# Tuning a minibinder against a Hibiscus trionum leucine-rich repeat protein

The target was the leucine-rich repeat-containing N-terminal plant-type domain-containing protein of Hibiscus trionum, possibly just one domain of it.

Target sequence: MQLSAFLFLSTMAVCMENNDDPLFQLNDDVLGLIAFKSRIKDPFSYLDSWDEDDSSSCSWRFVRCNPFNGRVLEISLNGLGLSGKIGKGLQKLKYLKVLSLVHNDFNGSIDKLGSVRTYI

Starting binder: NPYFVVVPVTLKVGNQTFEIPVYRKKGEEDEDYEEDEEEIYLRKQTAKNLLGIYLSIGEEDRKEFIEILKEFVKSVSNIRLRMLIKKLLKYLEQ

Computed backbone of the complex, before any changes:
């Protein structure tokens, strides 16, 4: 696919736009949590408020954010009857400090979350 | 990239027909994976192409194009691409 640089520079109506155009950026915490939600089963619909159309995840049930940078700080999903795979979406949560998934039926292992305090 | 194919998608609005490249994951499994730079680039290019079409058509056709995009996005299985197209739709409708 050799056209990428040519199309990017010569054909777009907004040809002078920077790579940082906010219109084309996604909120990484929202993306990460939606990806995580997509791999799990939630028979009691506890995560229905986790909506991919939201611009922020900070009002979602079970999600707590740092009020100064707006990033997800803690996720607590305890005793909710959840099952499925703990997917790689959680790696998008770069500021996560605490992850609690106690008393659920998740399968697979969780890895590569760095210094996150994790309770499963 | 061995995990993606680029598939042309045809969009008709008014008397005009547009063909844009849209990437899809091979096998179309909803496999959770870490996104790389190429996928990020392809996602943004798809959204930029859709915006380009919107800006290139007459205002009388823009409402129809928005409805076409709303139907198109329902067929997008890639979560990241779908979320970006939905963000574009919110921008265009304001």
């Amino acid at each position: 696919m050799q056209l990428s640089a040519f199309l990017f520079l010569s054909t777009m109506a907004v040809c002078m736009e920077n790579n940082d155009d906010p219109l084309f950026q996604l909120n990484d915490d929202v993306l990460g949590l939606i990806a995580f939600k997509s791999r799990i089963k939630d028979p009691f619909s506890y995560l229905d408020s986790w909506d991919e159309d939201d611009s922020s995840s900070c009002s979602w049930r079970f999600v707590r954010c740092n009020p100064f940078n707006g990033r997800v700080l803690e996720i607590s999903l305890n005793g909710l009857g959840l099952s499925g795979k703990i997917g790689k979406g959680l790696q998008k949560l770069k500021y996560l400090k605490v992850l609690s998934l106690v008393h659920n039926d998740f399968n697979g292992s969780i890895d590569k979350l760095g210094s996150v305090r994790t309770y499963i | 990239n061995p995990y993606f194919v680029v598939v042309p998608v045809t969009l008709k609005v008014g008397n005009q027909t547009f063909e844009i490249p849209v990437y899809r994951k091979k096998g179309e499994e909803d496999e959770d994976y870490e996104e790389d730079e190429e996928e990020i680039y392809l996602r943004k290019q798809t959204a930029k192409n859709l915006l380009g079409i919107y800006l290139s058509i007459g205002e009388e056709d823009r409402k129809e194009f928005i409805e076409i995009l709303k139907e198109f996005v329902k067929s997008v299985s890639n979560i990241r691409l779908r979320m970006l197209i939905k963000k574009l739709l919110k921008y265009l409708e304001q």

All structures and binding outcomes here were predicted by computation, and none was measured in an assay.

## 1. D30P and Y41Q

Predicted binding after the binder swaps D30P and Y41Q was weaker. Neither loop residue 30 nor Y41, on the first helix, had held a steady contact, and Q41 only grazed target N19. The binder shifted, however: its E35 lost a salt bridge to target K92, and its M83 came away from target L26 and V30. The cost may have been indirect. The starting design remained the running best.

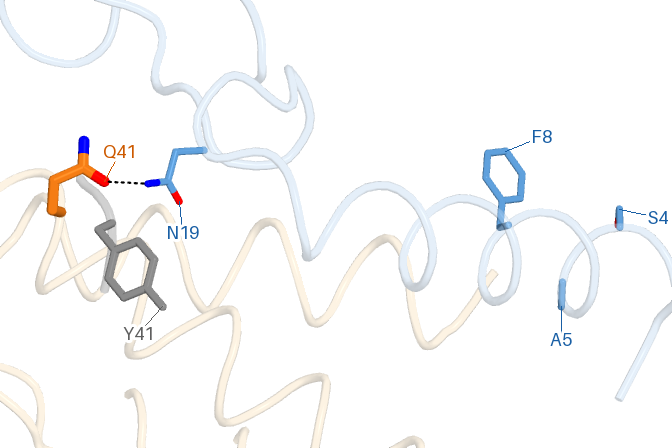
Y41Q beside target S4, A5, F8 and N19, with the old side chain gray, the new one orange and the target's residues blue. Dashes in these pictures mark polar contacts in a single prediction; the description keeps to bonds found in a majority of the models.

## 2. D32M and A47V

The mutant with D32M and A47V showed no real change from the running best in predicted binding. Loop residue D32 had rested against target R39; in a shifted pose, the methionine lay among target L31, A35, K88, G89 and K92. V47 met target F24, as the alanine had. Losses elsewhere, including the binder's E35 salt bridge, perhaps offset the new contacts. Neither swap was kept.

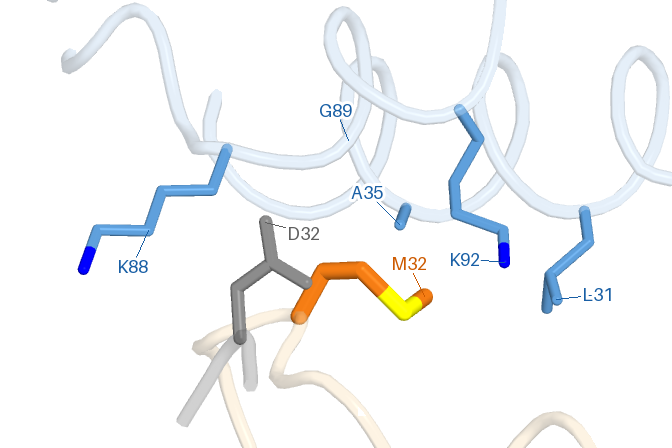
D32M with target L31, A35, K88, G89 and K92, the old binder laid onto the new pose.

## 3. E34M and K86N

Modelling placed E34M with K86N below the running best. Loop position 34 only skimmed the target either way. On the binder's third helix, K86 had formed salt bridges with target E52 and D53, whereas the shorter, neutral asparagine scarcely reached D53. Losing that charge pairing was the likelier cause, though the pose moved too. Both swaps were dropped.

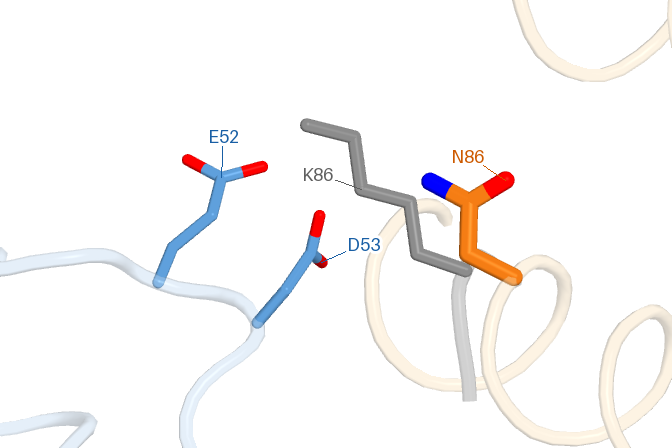
K86N next to target E52 and D53.

## 4. R82E and K87A

With R82E and K87A, predicted binding worsened sharply. Both positions lay on the third helix, where R82 had paired with target E52, and K87 had hydrogen-bonded to the backbone of target P22 and Q25 while leaning on L23. The mutant could not be placed with confidence, so its contacts were unknown, but an acid facing an acid and the loss of a hydrogen-bond donor were both plausible liabilities. It was discarded.

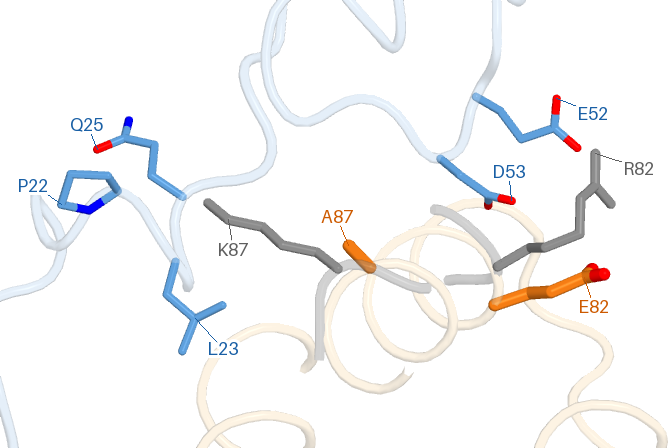
K87A and R82E with target P22, L23, Q25, E52 and D53.

## 5. Y41F and R82H

Binding after Y41F and R82H was predicted to be much weaker. Position 41 still had no steady partner. Histidine, shorter than arginine and mostly uncharged, only brushed target E52, and the binder's K86 and K90 both let go of target D53. This suggested that R82 helped seat the third helix against the acidic pair. The running best stood.

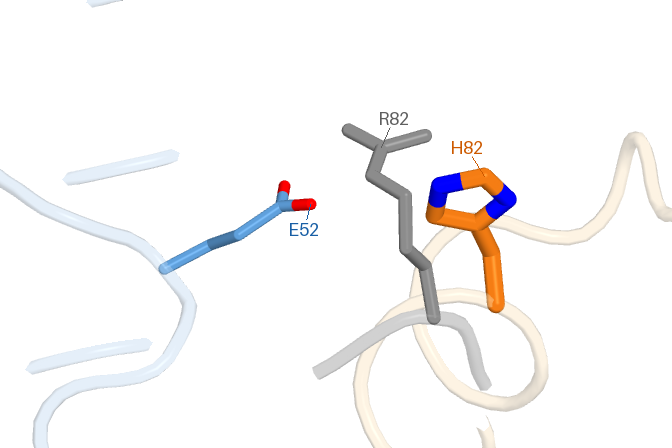
R82H beside target E52.

## 6. K48Q and R82M

K48Q with R82M was a large predicted regression from the running best. K48, on the first helix, had lain against target F24, and methionine at 82 had no charge to offer target E52. No reliable placement emerged, and the swaps could not be separated, but the result fitted the other replacements of R82. Neither was retained.

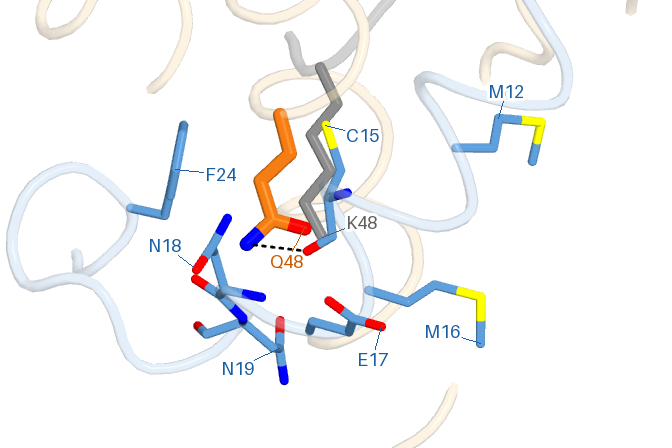
K48Q among target M12, C15, M16, E17, N18, N19 and F24.

## 7. K86Q and K87L

The prediction put K86Q with K87L far below the running best. Glutamine could not reproduce the salt bridges to target E52 and D53, and a leucine side chain could not hydrogen-bond to the backbone of target P22 and Q25. The modelled arrangement was too uncertain to confirm either explanation, and the mutant was set aside.

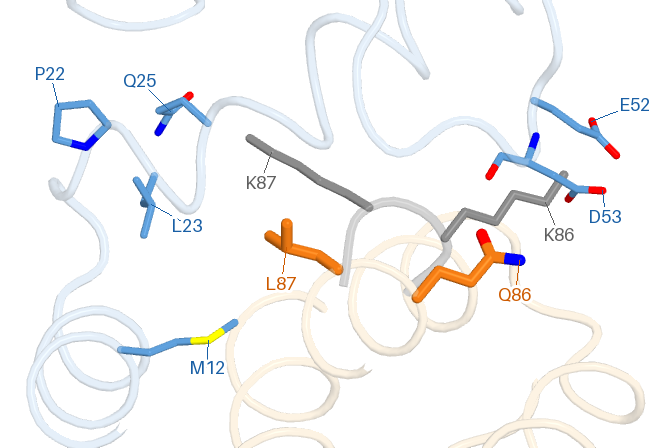
K87L and K86Q with target M12, P22, L23, Q25, E52 and D53.

## 8. V6A and K86R

With V6A and K86R, predicted binding held. Position 6, on the first strand, had no steady target contact before or after. Despite a shift in pose, R86 preserved both salt bridges to target E52 and D53, suggesting that a long, positive side chain mattered here more than lysine itself. The running best was unchanged.

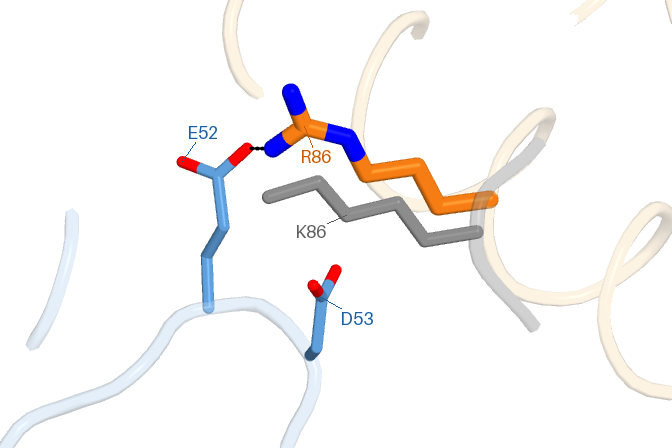
K86R facing target E52 and D53.

## 9. E31P and K90L

Computed binding after E31P and K90L was about the same. Loop residue E31 had just grazed target R39; as the binder moved, the proline settled against target L31, I34 and A35. On the third helix, L90 gave up the lysine's hydrogen bond to the backbone of target D53 and only brushed S55. Either that bond was dispensable or the new loop packing compensated. Neither swap went forward.

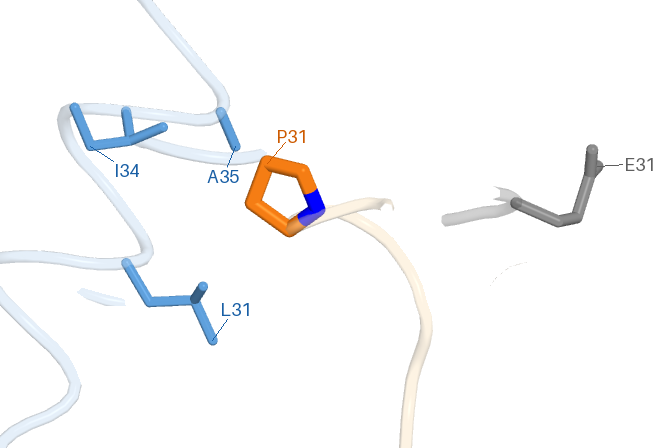
E31P against target L31, I34 and A35, the old binder laid onto the new pose.

## 10. Y41Q and L51Y

Y41Q with L51Y was a predicted improvement on the running best. Position 41 again had no steady contact. Further along the first helix, L51 had scarcely reached target L23 and F24, but the longer tyrosine sat firmly against both, and the binder's K48 picked up target M16. Better coverage of this hydrophobic patch was the likely gain, although L51Y was never tried alone. Both swaps entered the running best.

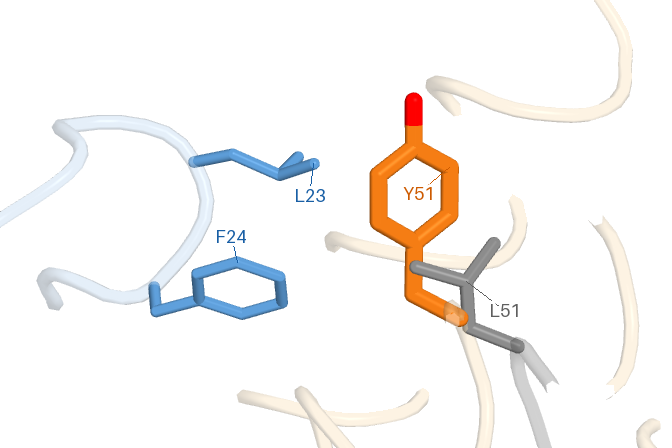
L51Y against target L23 and F24.

## 11. K25P and G52A

Modelling ranked K25P with G52A below the running best. Position 25, on the second strand, made no steady contact, and A52, on the first helix, skimmed target F8 and M12 just as glycine had. Elsewhere, binder E35 lost target K92 and binder M83 lost target I34. Proline may have strained the strand, but the contacts at the swapped sites did not explain the decline. The mutant was dropped.

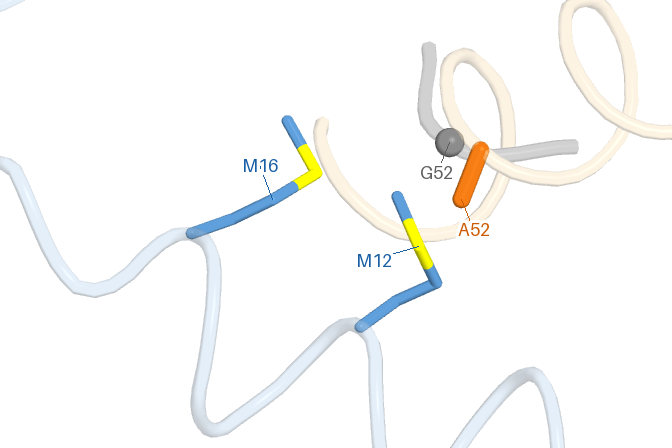
G52A near target M12 and M16.

## 12. F18I and L84F

With F18I and L84F, predicted binding deteriorated greatly. Strand position 18 had no steady partner in either form. F84, on the third helix, touched the same target residues as the leucine, F24 and L26, but the pose shifted and the binder's D32 and E35 lost loop contacts. The ring may have been too bulky for the site, or F18I may have disturbed the fold. Neither was kept.

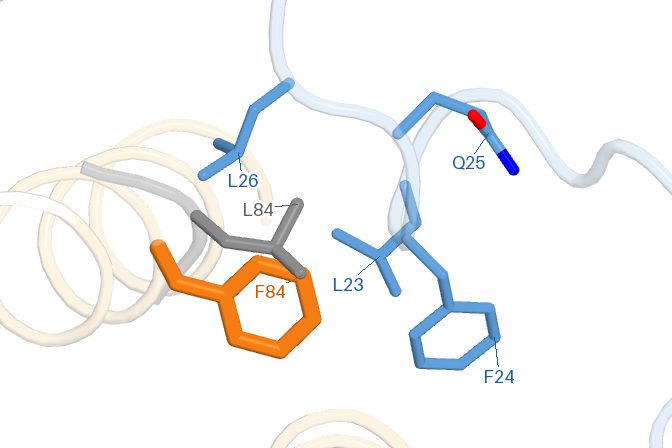
L84F with target L23, F24, Q25 and L26.

## 13. T17M and K87Q

Binding after T17M and K87Q was expected to be far weaker. On the second strand, M17 lost the threonine's slight touch on target S4 and A5. Q87 still hydrogen-bonded to the target backbone, now at L23 and Q25, but gave up the bond to P22 and the packing against L23. Together with the alanine and leucine mutants, this suggested a need for lysine's reach and charge. The running best stayed.

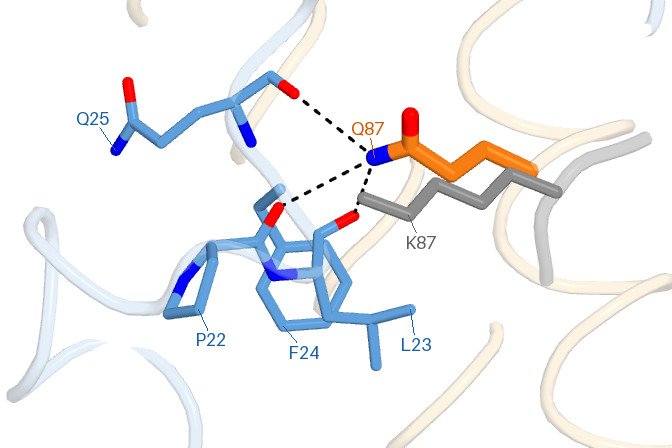
K87Q beside target P22, L23, F24 and Q25.

## 14. G52A and K90R

G52A with K90R improved on the running best in the prediction. The pose shifted, leaving A52 without a steady contact. Where K90 had bonded to the backbone of target D53, arginine lay against that residue and formed a salt bridge with it. Since G52A had also appeared in a weaker mutant, the added charge pair was the more persuasive explanation, though alanine may have steadied the helix. Both swaps were carried forward.

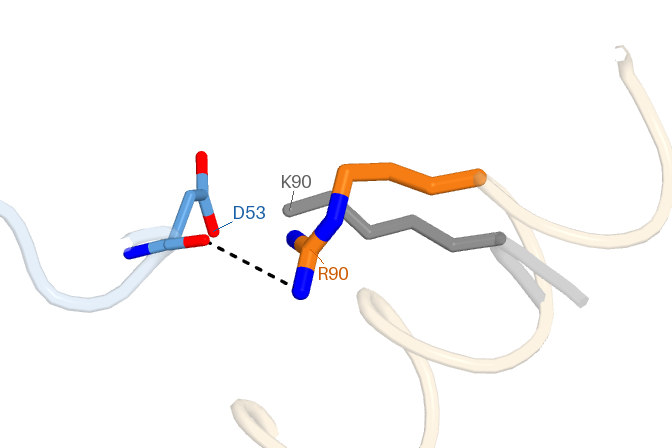
K90R next to target D53.

## 15. Q45Y and A47I

The computation placed Q45Y with A47I far below the running best. Q45, on the first helix, had lacked a steady partner, and tyrosine only grazed target F8 and L9. I47 still met target F24, but the binder moved and its D32 lost target R39, K85 and G87. Valine had been tolerated at 47, so the larger isoleucine, the tyrosine or both may have pushed the helix out of place. Both were discarded.

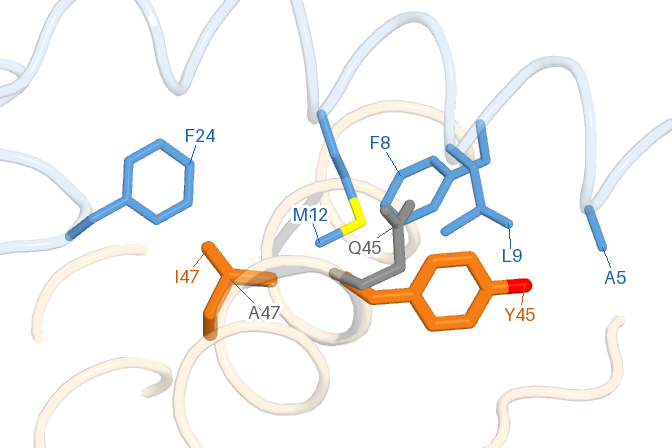
Q45Y and A47I with target A5, F8, L9, M12 and F24, the old binder laid onto the new pose.

## 16. Q45R and N49M

With Q45R and N49M, predicted binding improved. Neither first-helix position had made a steady contact. Now R45 formed a salt bridge with target E17, and M49 lay across target L9, S10 and A13. Binder F18, K48 and A52 also engaged target L9, M16 and M12, respectively. The pair appeared to extend the interface along the target's largely hydrophobic N-terminal helix, and this mutant became the running best.

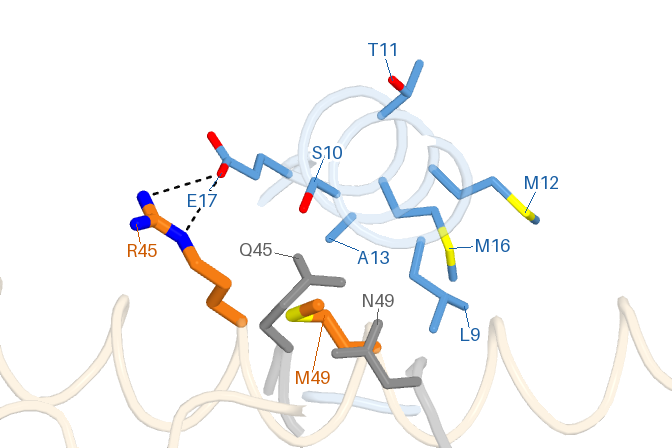
N49M and Q45R along target L9, S10, T11, M12, A13, M16 and E17.

## 17. F18Y and K48E

Predicted binding after F18Y and K48E was much weaker. Strand residue 18 moved from target L9 to L7. E48 retained target F24 but lost the lysine's packing and backbone hydrogen bond with M16. As the pose shifted, binder R45 lost target E17, and binder M49 lost target L9 and A13. Glutamate, unable to donate that bond and close to an acidic stretch of the target, was the likelier culprit. Neither swap was kept.

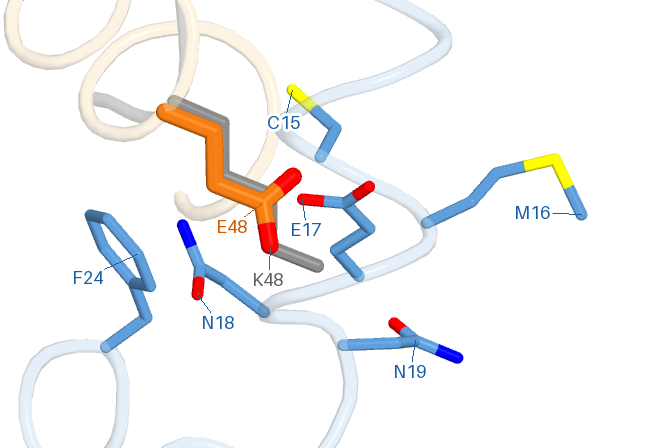
K48E among target C15, M16, E17, N18, N19 and F24.

## 18. R45Q and Y51K

R45Q with Y51K left predicted binding essentially unchanged from the running best. Q45 gave up the salt bridge to target E17 and only brushed V14. K51 lost target M16 but still covered L23 and F24, presumably with its long aliphatic stem. This suggested that reach mattered more than a ring at 51, and that M49 contributed more than R45, although neither was isolated. The swaps were not adopted.

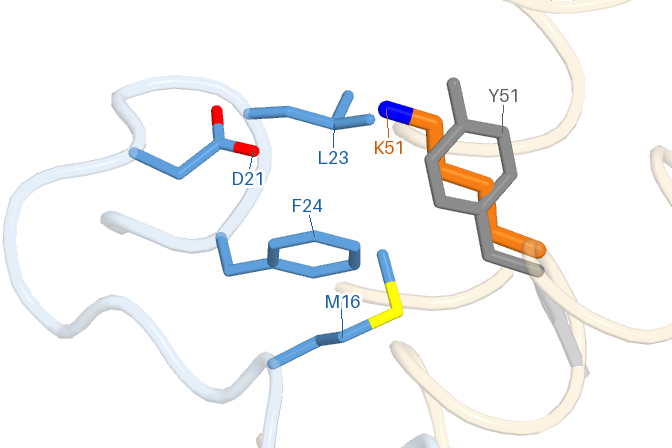
Y51K with target M16, D21, L23 and F24.

## The overall best design

The best design was mutant 16, carrying Y41Q, Q45R, N49M, L51Y, G52A and K90R. It was predicted to bind far better than the start, with a confidently modelled interface.

Final binder: NPYFVVVPVTLKVGNQTFEIPVYRKKGEEDEDYEEDEEEIQLRKRTAKMLYAIYLSIGEEDRKEFIEILKEFVKSVSNIRLRMLIKKLLRYLEQ

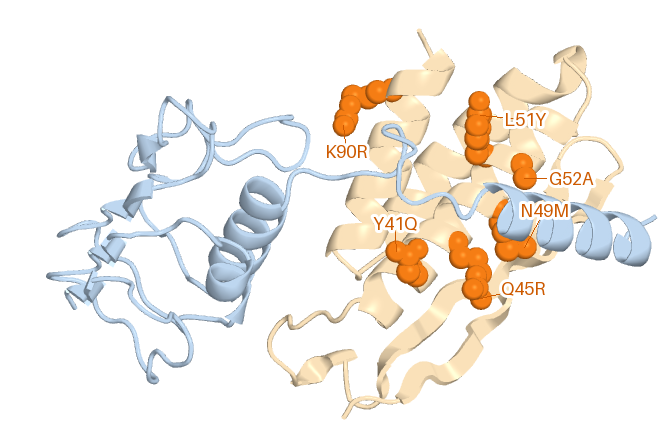
The whole final complex, with the target pale blue, the binder pale orange and the side chains that differ from the start as orange spheres.

## What the predictions favored

The predictions favored long, positive side chains at binder positions 82, 86 and 90, facing target E52 and D53. Arginine suited 82, either lysine or arginine served at 86, and arginine at 90 accompanied a gain, though that site also tolerated leucine. Lysine was preferred at 87 and 48, where it combined hydrophobic packing with hydrogen bonds to the target's backbone.

The hydrophobic surface called for a good fit: binder M83 and L84 over target L26 and its neighbors, a small residue at 47 against target F24, a long side chain at 51 reaching target L23 and F24, and methionine at 49 on the target's N-terminal helix. The loop around binder 31 and 32 was more forgiving, and the salt bridge from binder R45 appeared optional.

The swaps to avoid were those removing positive charge at binder 48, 82, 86 or 87 and, less certainly, those adding bulk such as F84, or Y45 with I47. Because every mutant carried two swaps, each of these preferences remained an inference.